Mutational analysis of a minibinder against a bacterial response regulatory domain

The starting design was a 64-residue minibinder with three helices, modelled against a bacterial response regulatory domain-containing protein. All structures and binding effects described here were computed, and none was measured.

Target sequence: MKRIIILNEDLETQMRMYLALSTRYKVEIAEDEAMLMRMIRRKKPRLIFLDGEYSGYAREGKSITKTVRKIKKKYNELHVIAVLNSHANKETNSDHVLYHPVNEKDVRDAVQSLLELSPLTF

Starting binder sequence: MRELLKEIIAEAEAGDPIARQAVLIAWRSYRHQGERPEYREVFRDFLPEVLEIVGEVEEEEEEN

Structure prediction before any mutation:
């Protein structure tokens, strides 16, 4: 199964996303950015979710935009989905953007569009 | 959160492997974040169920 890593500090959102994706993907949770970067290097995920409300951005003088740029420069084939507040839109250079509150269908659809090649015709 | 955890616990007790893993992950995240006050009462209300499920899943991980 393709591997997905989620960086999100909200337990309810984590659980909903885990449940939405775990039937098709190997889903893991990164508790902070340092853990996320180690997991990317070691496990080679196909996609990651970055939460725009991650508390470490303010503490480290970073932004989700700079973080996405750093990740894409080093891992140019890794898909990145940013999850942002609905009214705090910033261009993140991510492959897709979702807005809080997330729902399971939108989470699944975003991942499928990025990880599954062109829509299958049946 | 409270209703979601209650539902996932019920599914885990019924044997759903995804729900069982979700309980383990939620517990580990809760502990890693320092048992944040907004979740503390929720986990206390379901602590016996959570710990039983966590213990079972962790034993299964040792076999993998």
């Amino acid at each position: 199964m393709k591997r997905i890593i989620i960086l999100n500090e909200d337990l309810e959102t984590q659980m909903r996303m885990y449940l939405a994706l775990s039937t098709r993907y190997k889903v893991e949770i990164a508790e902070d950015e340092a853990m996320l970067m180690r997991m990317i290097r070691r496990k080679k995920p196909r996609l990651i979710f970055l939460d725009g409300e991650y508390s470490g951005y303010a503490r480290e003088g970073k932004s989700i935009t700079k973080t996405v740029r750093k990740i894409k420069k080093k891992y140019n084939e890794l898909h990145v989905i940013a999850v942002l507040n609905s009214h705090a839109n910033k261009e993140t250079n991510s492959d897709h953007v979702l807005y809080h509150p997330v729902n399971e269908k939108d989470v699944r659809d975003a991942v499928q569009s990025l990880l599954e090649l062109s829509p299958l015709t049946f | 959160m409270r209703e979601l955890l209650k539902e996932i616990i019920a599914e885990a007790e019924a044997g759903d492997p995804i729900a069982r893993q979700a309980v383990l992950i939620a517990w580990r995240s809760y502990r890693h974040q320092g048992e944040r006050p907004e979740y503390r009462e929720v986990f206390r209300d379901f602590l016996p169920e959570v710990l039983e499920i966590v213990g079972e899943v962790e034993e299964e991980e040792e076999e993998n």

The binder lay mainly along one target helix. Binder Met1, Leu4 and Ile8 covered the face formed by target Leu11, Glu12, Met15, Arg16 and Leu19. The second binder helix ran from target Ser22 and Thr23 past Tyr18 and Met15 to a polar patch comprising target Glu9, Gln14 and Glu31. From the third helix, binder Tyr39 and Phe43 reached target Leu11. All mutations were in the binder, and each mutant was made from, and compared with, the running best.

(1) p.Ile18Val shortened a side chain in the second helix that rested against target Ser22 and Thr23. It was predicted to be deleterious. Valine only grazed target Tyr18, Leu19 and Ser22, suggesting that one carbon fewer left it too short to pack at this edge of the site.

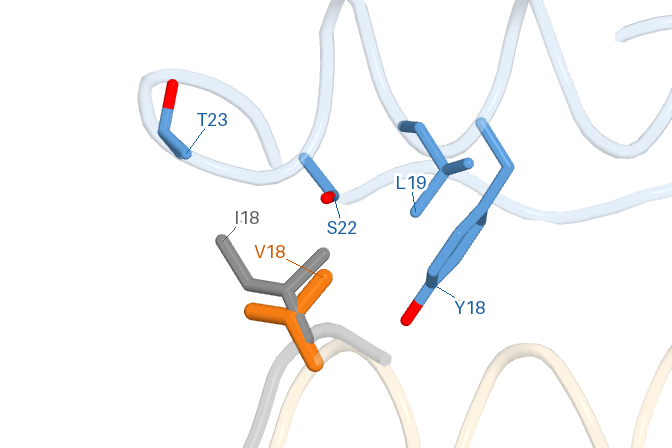
Close-up of p.Ile18Val with target Tyr18, Leu19, Ser22 and Thr23, showing the old side chain in gray, the new one in orange and target residues in blue. Dashes in these pictures mark polar contacts in a single prediction; a bond that most other predictions lack is treated as absent in the text.

(2) p.Ala22Tyr placed an aromatic ring in the second helix, where a methyl group had met target Tyr18. The predicted effect was strongly deleterious. No reliable binding pose emerged, probably because the two helices approached too closely here to admit a ring.

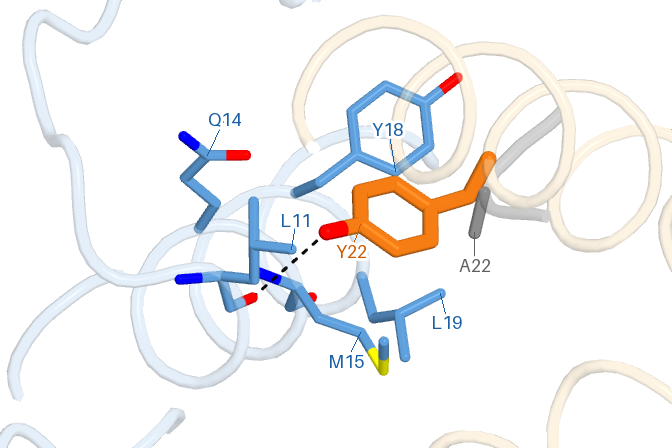
p.Ala22Tyr with target Leu11, Gln14, Met15, Tyr18 and Leu19.

(3) p.Ala22Arg gave the same position, facing target Tyr18, a long, flexible cation. This was predicted to be strongly deleterious, and the binder again could not be placed with confidence. That two chemically different large residues fared alike pointed to lack of room as the shared cause.

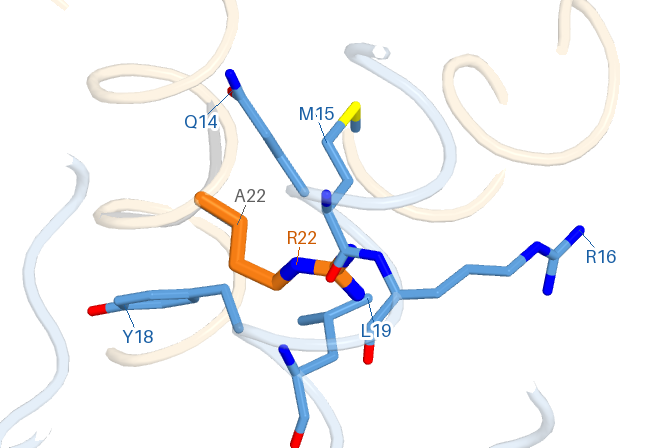
p.Ala22Arg overlaid on the earlier design's pose, with target Gln14, Met15, Arg16, Tyr18 and Leu19.

(4) p.Ile18Phe enlarged the residue lying against target Ser22 and Thr23. It was predicted to be neutral and was not retained. Phenylalanine kept both contacts. Taken with the valine result, this suggested that the position needed enough reach and could accommodate extra bulk without profiting from it.

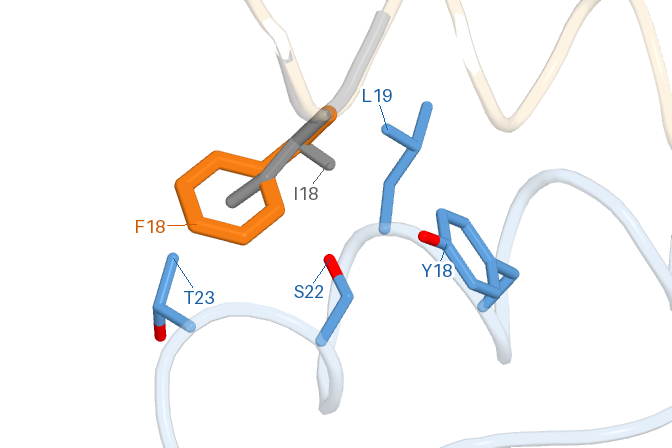
p.Ile18Phe with target Tyr18, Leu19, Ser22 and Thr23.

(5) p.Ile18Glu + p.Gln21Arg + p.Ser29Thr + p.His32Pro altered four residues of the second helix. Ile18 had contacted target Ser22 and Thr23, Gln21 target Tyr18, and His32 target Glu31, while Ser29 had touched target Leu11 and hydrogen-bonded to target Gln14 and Glu31. The combination was predicted to be strongly deleterious and gave no dependable pose. Proline may have disrupted the helix, or glutamate may have been ill suited to a packing position, but the effects could not be separated.

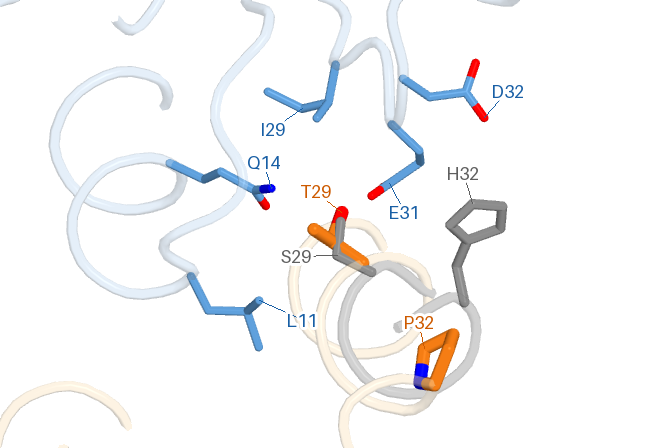
p.Ser29Thr and p.His32Pro overlaid on the earlier design's pose, with target Leu11, Gln14, Ile29, Glu31 and Asp32.

(6) p.Gln33Asn removed one methylene from a residue at the end of the second helix that hydrogen-bonded to the backbone of target Glu9. Its effect was predicted to be strongly deleterious. Asparagine merely brushed target Glu9 and Glu31, and packing was also lost between binder Met1 and target Met15 and between binder Ser29 and target Leu11. The shorter amide apparently could not reach its partner, which may have loosened the wider interface.

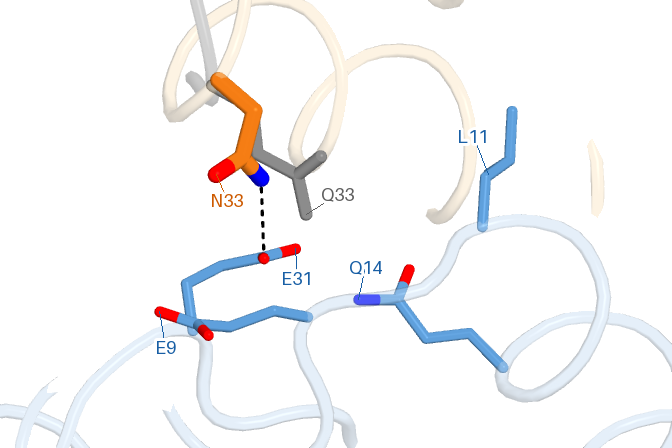
p.Gln33Asn with target Glu9, Leu11, Gln14 and Glu31.

(7) p.Tyr39Asp replaced a third-helix tyrosine that packed against target Leu11 and hydrogen-bonded to both target Asp10 and the Leu11 backbone. The mutant was predicted to be beneficial and became the running best. Aspartate still touched target Leu11, but both hydrogen bonds disappeared, as did the contact of binder Ser29 with that leucine. The contacts did not explain the gain, particularly as the new acid lay near acidic target residues.

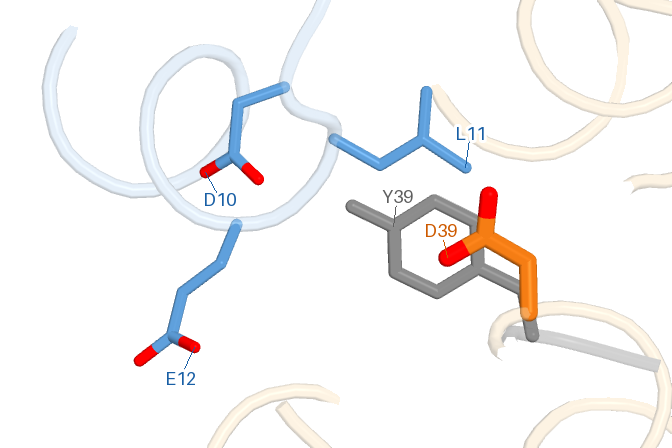
p.Tyr39Asp with target Asp10, Leu11 and Glu12.

(8) p.Ile18Met + p.Gln21Leu + p.Tyr30Arg + p.Arg36Ser changed the second helix and the following loop. In the running best, Ile18 contacted target Tyr18, Ser22 and Thr23, Gln21 lay against target Tyr18, Tyr30 skimmed target Leu11, and Arg36 hydrogen-bonded to the target Glu9 backbone. Together the mutations were predicted to be strongly deleterious, leaving the binding mode unresolved. Serine was probably too short to replace the arginine bond, although any of the four changes could have contributed.

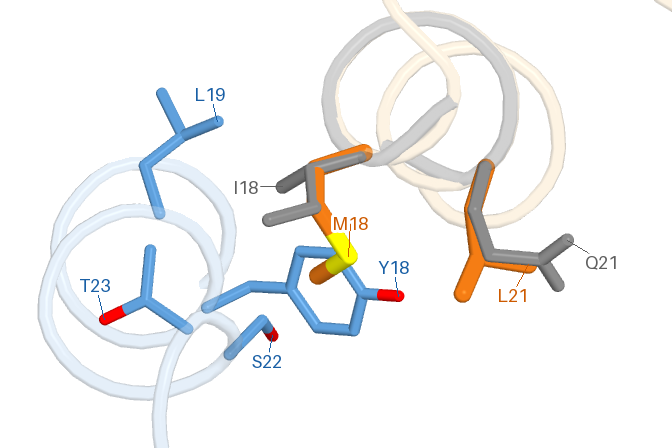
p.Ile18Met and p.Gln21Leu overlaid on the earlier design's pose, with target Tyr18, Leu19, Ser22 and Thr23.

(9) p.Glu13Gln removed a charge from a first-helix residue with no persistent target contact. The change was predicted to be neutral and was not kept. Glutamine likewise stayed clear of the target, consistent with a position outside the interface.

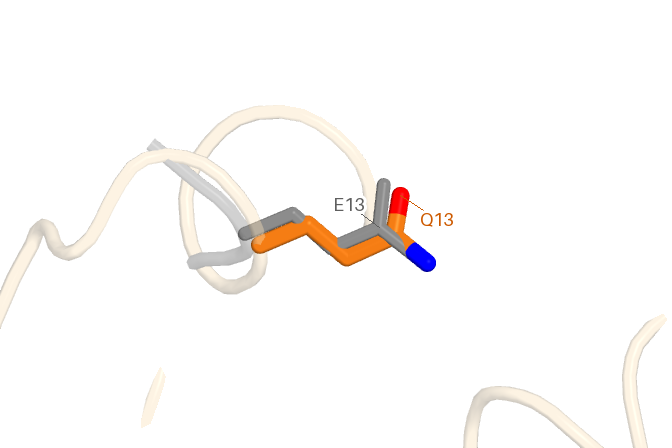
p.Glu13Gln, with no target residue near enough to be drawn.

(10) p.Arg36Asn changed only the loop arginine that hydrogen-bonded to the backbone of target Glu9. It was predicted to be deleterious. Asparagine made no lasting contact with the target. Length probably mattered, and positive charge may also have suited the acidic stretch at target Glu9 and Asp10.

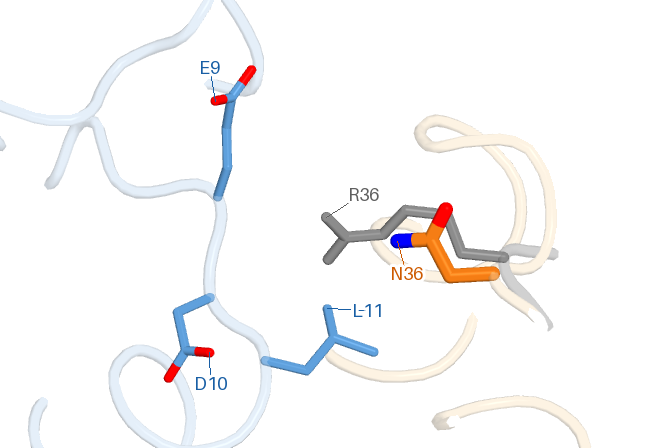
p.Arg36Asn with target Glu9, Asp10 and Leu11.

(11) p.Ile25Leu moved the branch point of a second-helix side chain that packed against target Tyr18 and Ile29. The prediction was neutral, so the running best was unchanged. Leucine retained the contact with target Tyr18 but not with Ile29, suggesting that either aliphatic shape served adequately.

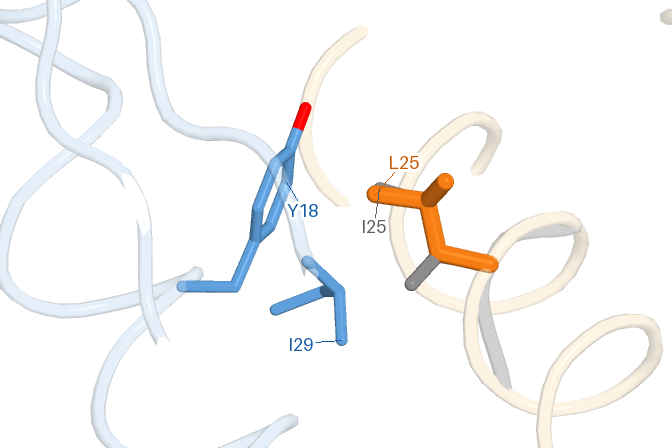
p.Ile25Leu with target Tyr18 and Ile29.

(12) p.Leu5Phe enlarged a first-helix residue that only lightly touched target Met15. The substitution was predicted to be deleterious, even though the ring now packed against that methionine. The added contact did not account for the result, though the bulk may have strained the binder's own packing.

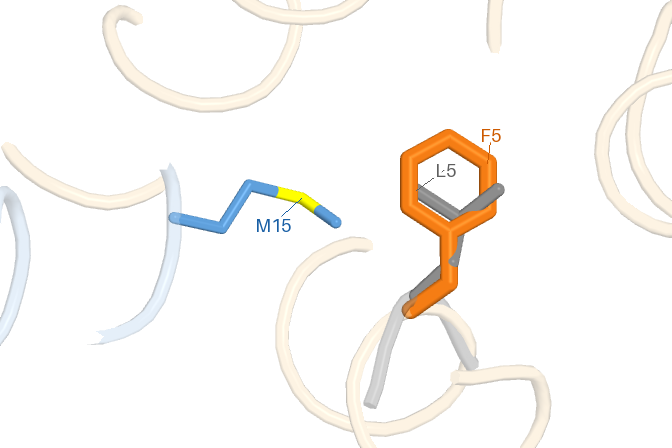
p.Leu5Phe with target Met15.

(13) p.Ile8Val trimmed a first-helix residue in contact with target Met15 and Leu19. This mutant was predicted to be beneficial and became the running best, carrying p.Tyr39Asp with it. Valine kept the contact with target Met15 and lost that with Leu19. A smaller residue may have let the helices settle more closely, although the contacts alone did not establish this.

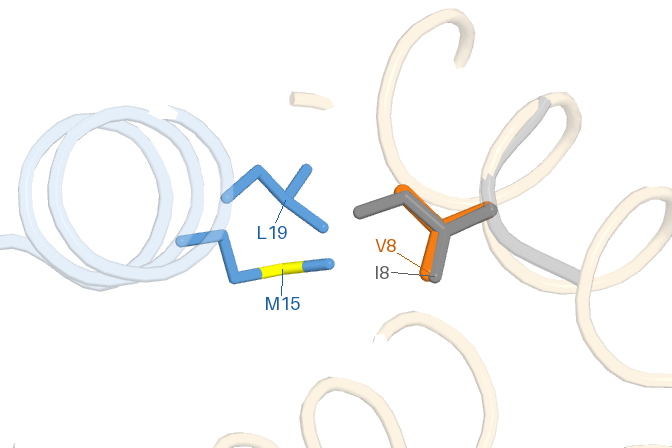
p.Ile8Val with target Met15 and Leu19.

(14) p.Leu4Ile + p.Ala22Met + p.Arg28Gly + p.Gln33Leu involved the first two helices. Leu4 had packed against target Glu12, Met15 and Arg16, and Ala22 against target Tyr18 and Leu19. Gln33 had bonded to the target Glu9 backbone, whereas Arg28 had no stable partner on the target. The set was predicted to be strongly deleterious, and no trustworthy pose was obtained. Enlarging Ala22 and losing the Gln33 bond both echoed earlier deleterious single mutants, and glycine may have weakened the helix, but no one cause was isolated.

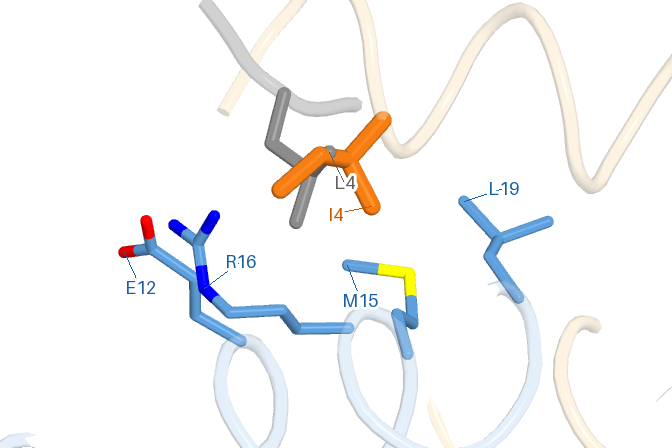
p.Leu4Ile with target Glu12, Met15, Arg16 and Leu19.

(15) p.Gln21Lys + p.Ile25Leu + p.Val54Ser + p.Glu59Ala combined two interface and two remote changes. Gln21 had touched target Tyr18, and Ile25 target Tyr18 and Ile29, while Val54 and Glu59 in the third helix made no regular target contact. The mutant was predicted to be beneficial, and all four mutations entered the running best. Lys21 and Leu25 preserved their predecessors' contacts, and Ser54 and Ala59 remained away from the target. Packing was gained between binder Tyr30 and Phe43 and target Leu11, and between binder Gln33 and target Glu9. Lysine can lay its long side chain across an aromatic ring, which may have helped at target Tyr18, but credit could not be assigned. On an earlier background, p.Ile25Leu alone had been neutral.

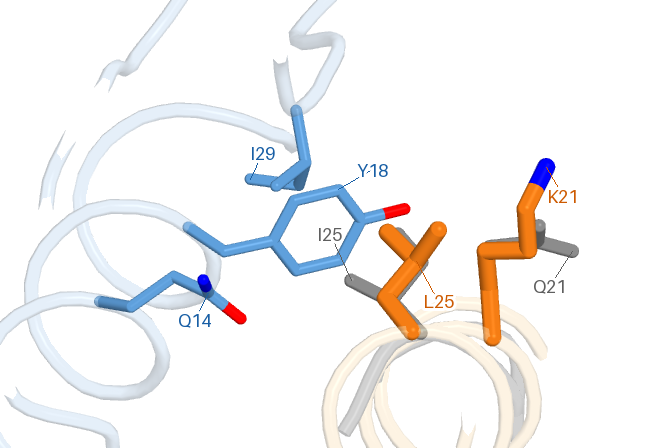
p.Ile25Leu and p.Gln21Lys with target Gln14, Tyr18 and Ile29.

(16) p.Leu4Glu introduced an acid where leucine packed against target Glu12, Met15 and Arg16. A strongly deleterious effect was predicted. Glutamate formed a salt bridge with target Arg16, but it also lay against the like-charged target Glu12 and no longer covered Met15. Binder Val8 lost its contact with target Met15, and binder Tyr30 its contact with target Leu11. Repulsion and lost hydrophobic packing probably outweighed the new ion pair.

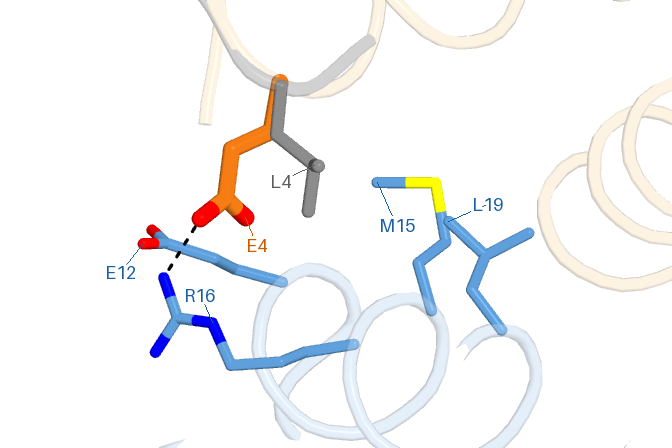
p.Leu4Glu with target Glu12, Met15, Arg16 and Leu19.

(17) p.Leu4Arg + p.Ala26Leu + p.Ser29Arg + p.Asp39Glu lengthened side chains in all three helices. Leu4 had contacted target Glu12, Met15 and Arg16, Ala26 target Met15, and Asp39 target Leu11, while Ser29 had hydrogen-bonded to target Gln14 and Glu31. This combination was predicted to be strongly deleterious, with no credible pose. Crowding at the small binder residues 26 and 29 was a plausible cause, as was charge at position 4, but none was tested separately here.

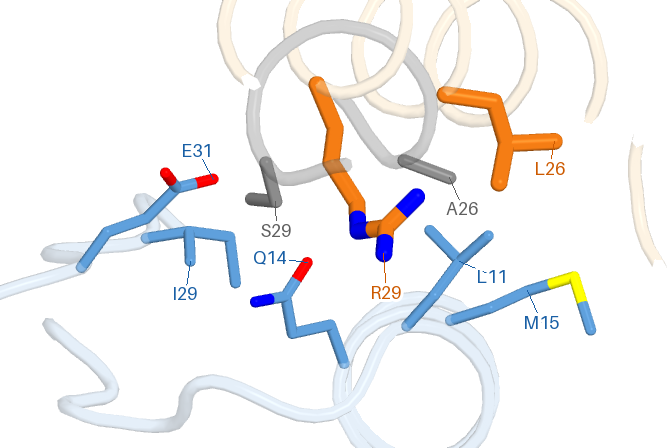
p.Ser29Arg and p.Ala26Leu overlaid on the earlier design's pose, with target Leu11, Gln14, Met15, Ile29 and Glu31.

The best design overall was mutant 15, carrying p.Ile8Val + p.Gln21Lys + p.Ile25Leu + p.Tyr39Asp + p.Val54Ser + p.Glu59Ala. It was predicted to be a large improvement on the starting design, and its interface was modelled with confidence.

Final binder sequence: MRELLKEVIAEAEAGDPIARKAVLLAWRSYRHQGERPEDREVFRDFLPEVLEISGEVEAEEEEN

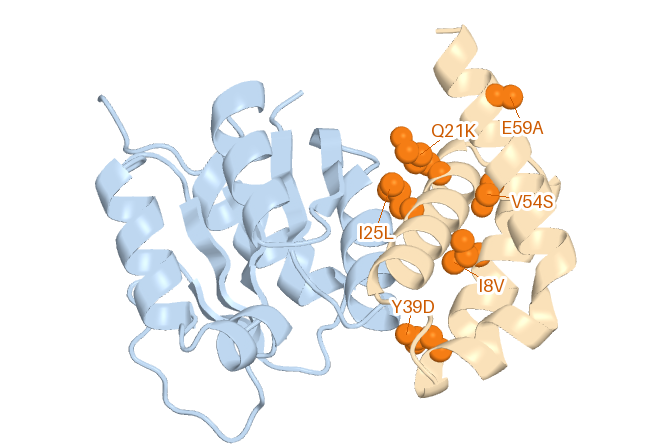
The whole final complex, with the target in pale blue, the binder in pale orange and side chains that differ from the start as orange spheres.

The predictions favored closely fitted, largely nonpolar cover over target Leu11, Met15 and Tyr18. Around target Met15 this came from binder Met1, Leu4, Val8 and Ala26, with leucine preferred to glutamate at position 4 and valine to isoleucine at position 8. Around target Tyr18, the preferred binder had alanine at position 22, isoleucine or leucine at 25, and a hydrophobic residue larger than valine at 18, with Lys21 alongside. Binder Met1, Tyr30, Asp39 and Phe43 enclosed target Leu11, and the tyrosine hydrogen bonds from position 39 were dispensable.

At the acidic edge of the site, the predictions favored polar side chains with sufficient reach. Binder Gln33 bonded to the target Glu9 backbone and Arg36 formed a salt bridge with its side chain in the final model, and asparagine was a poor substitute for either. Binder Ser29 bonded to target Gln14 and Glu31, and His32 to target Asp32, although neither binder residue was varied alone. The changes most clearly disfavored were bulk at binder positions 5 and 22, an acid at position 4 beside target Glu12, and shortening at positions 18, 33 and 36.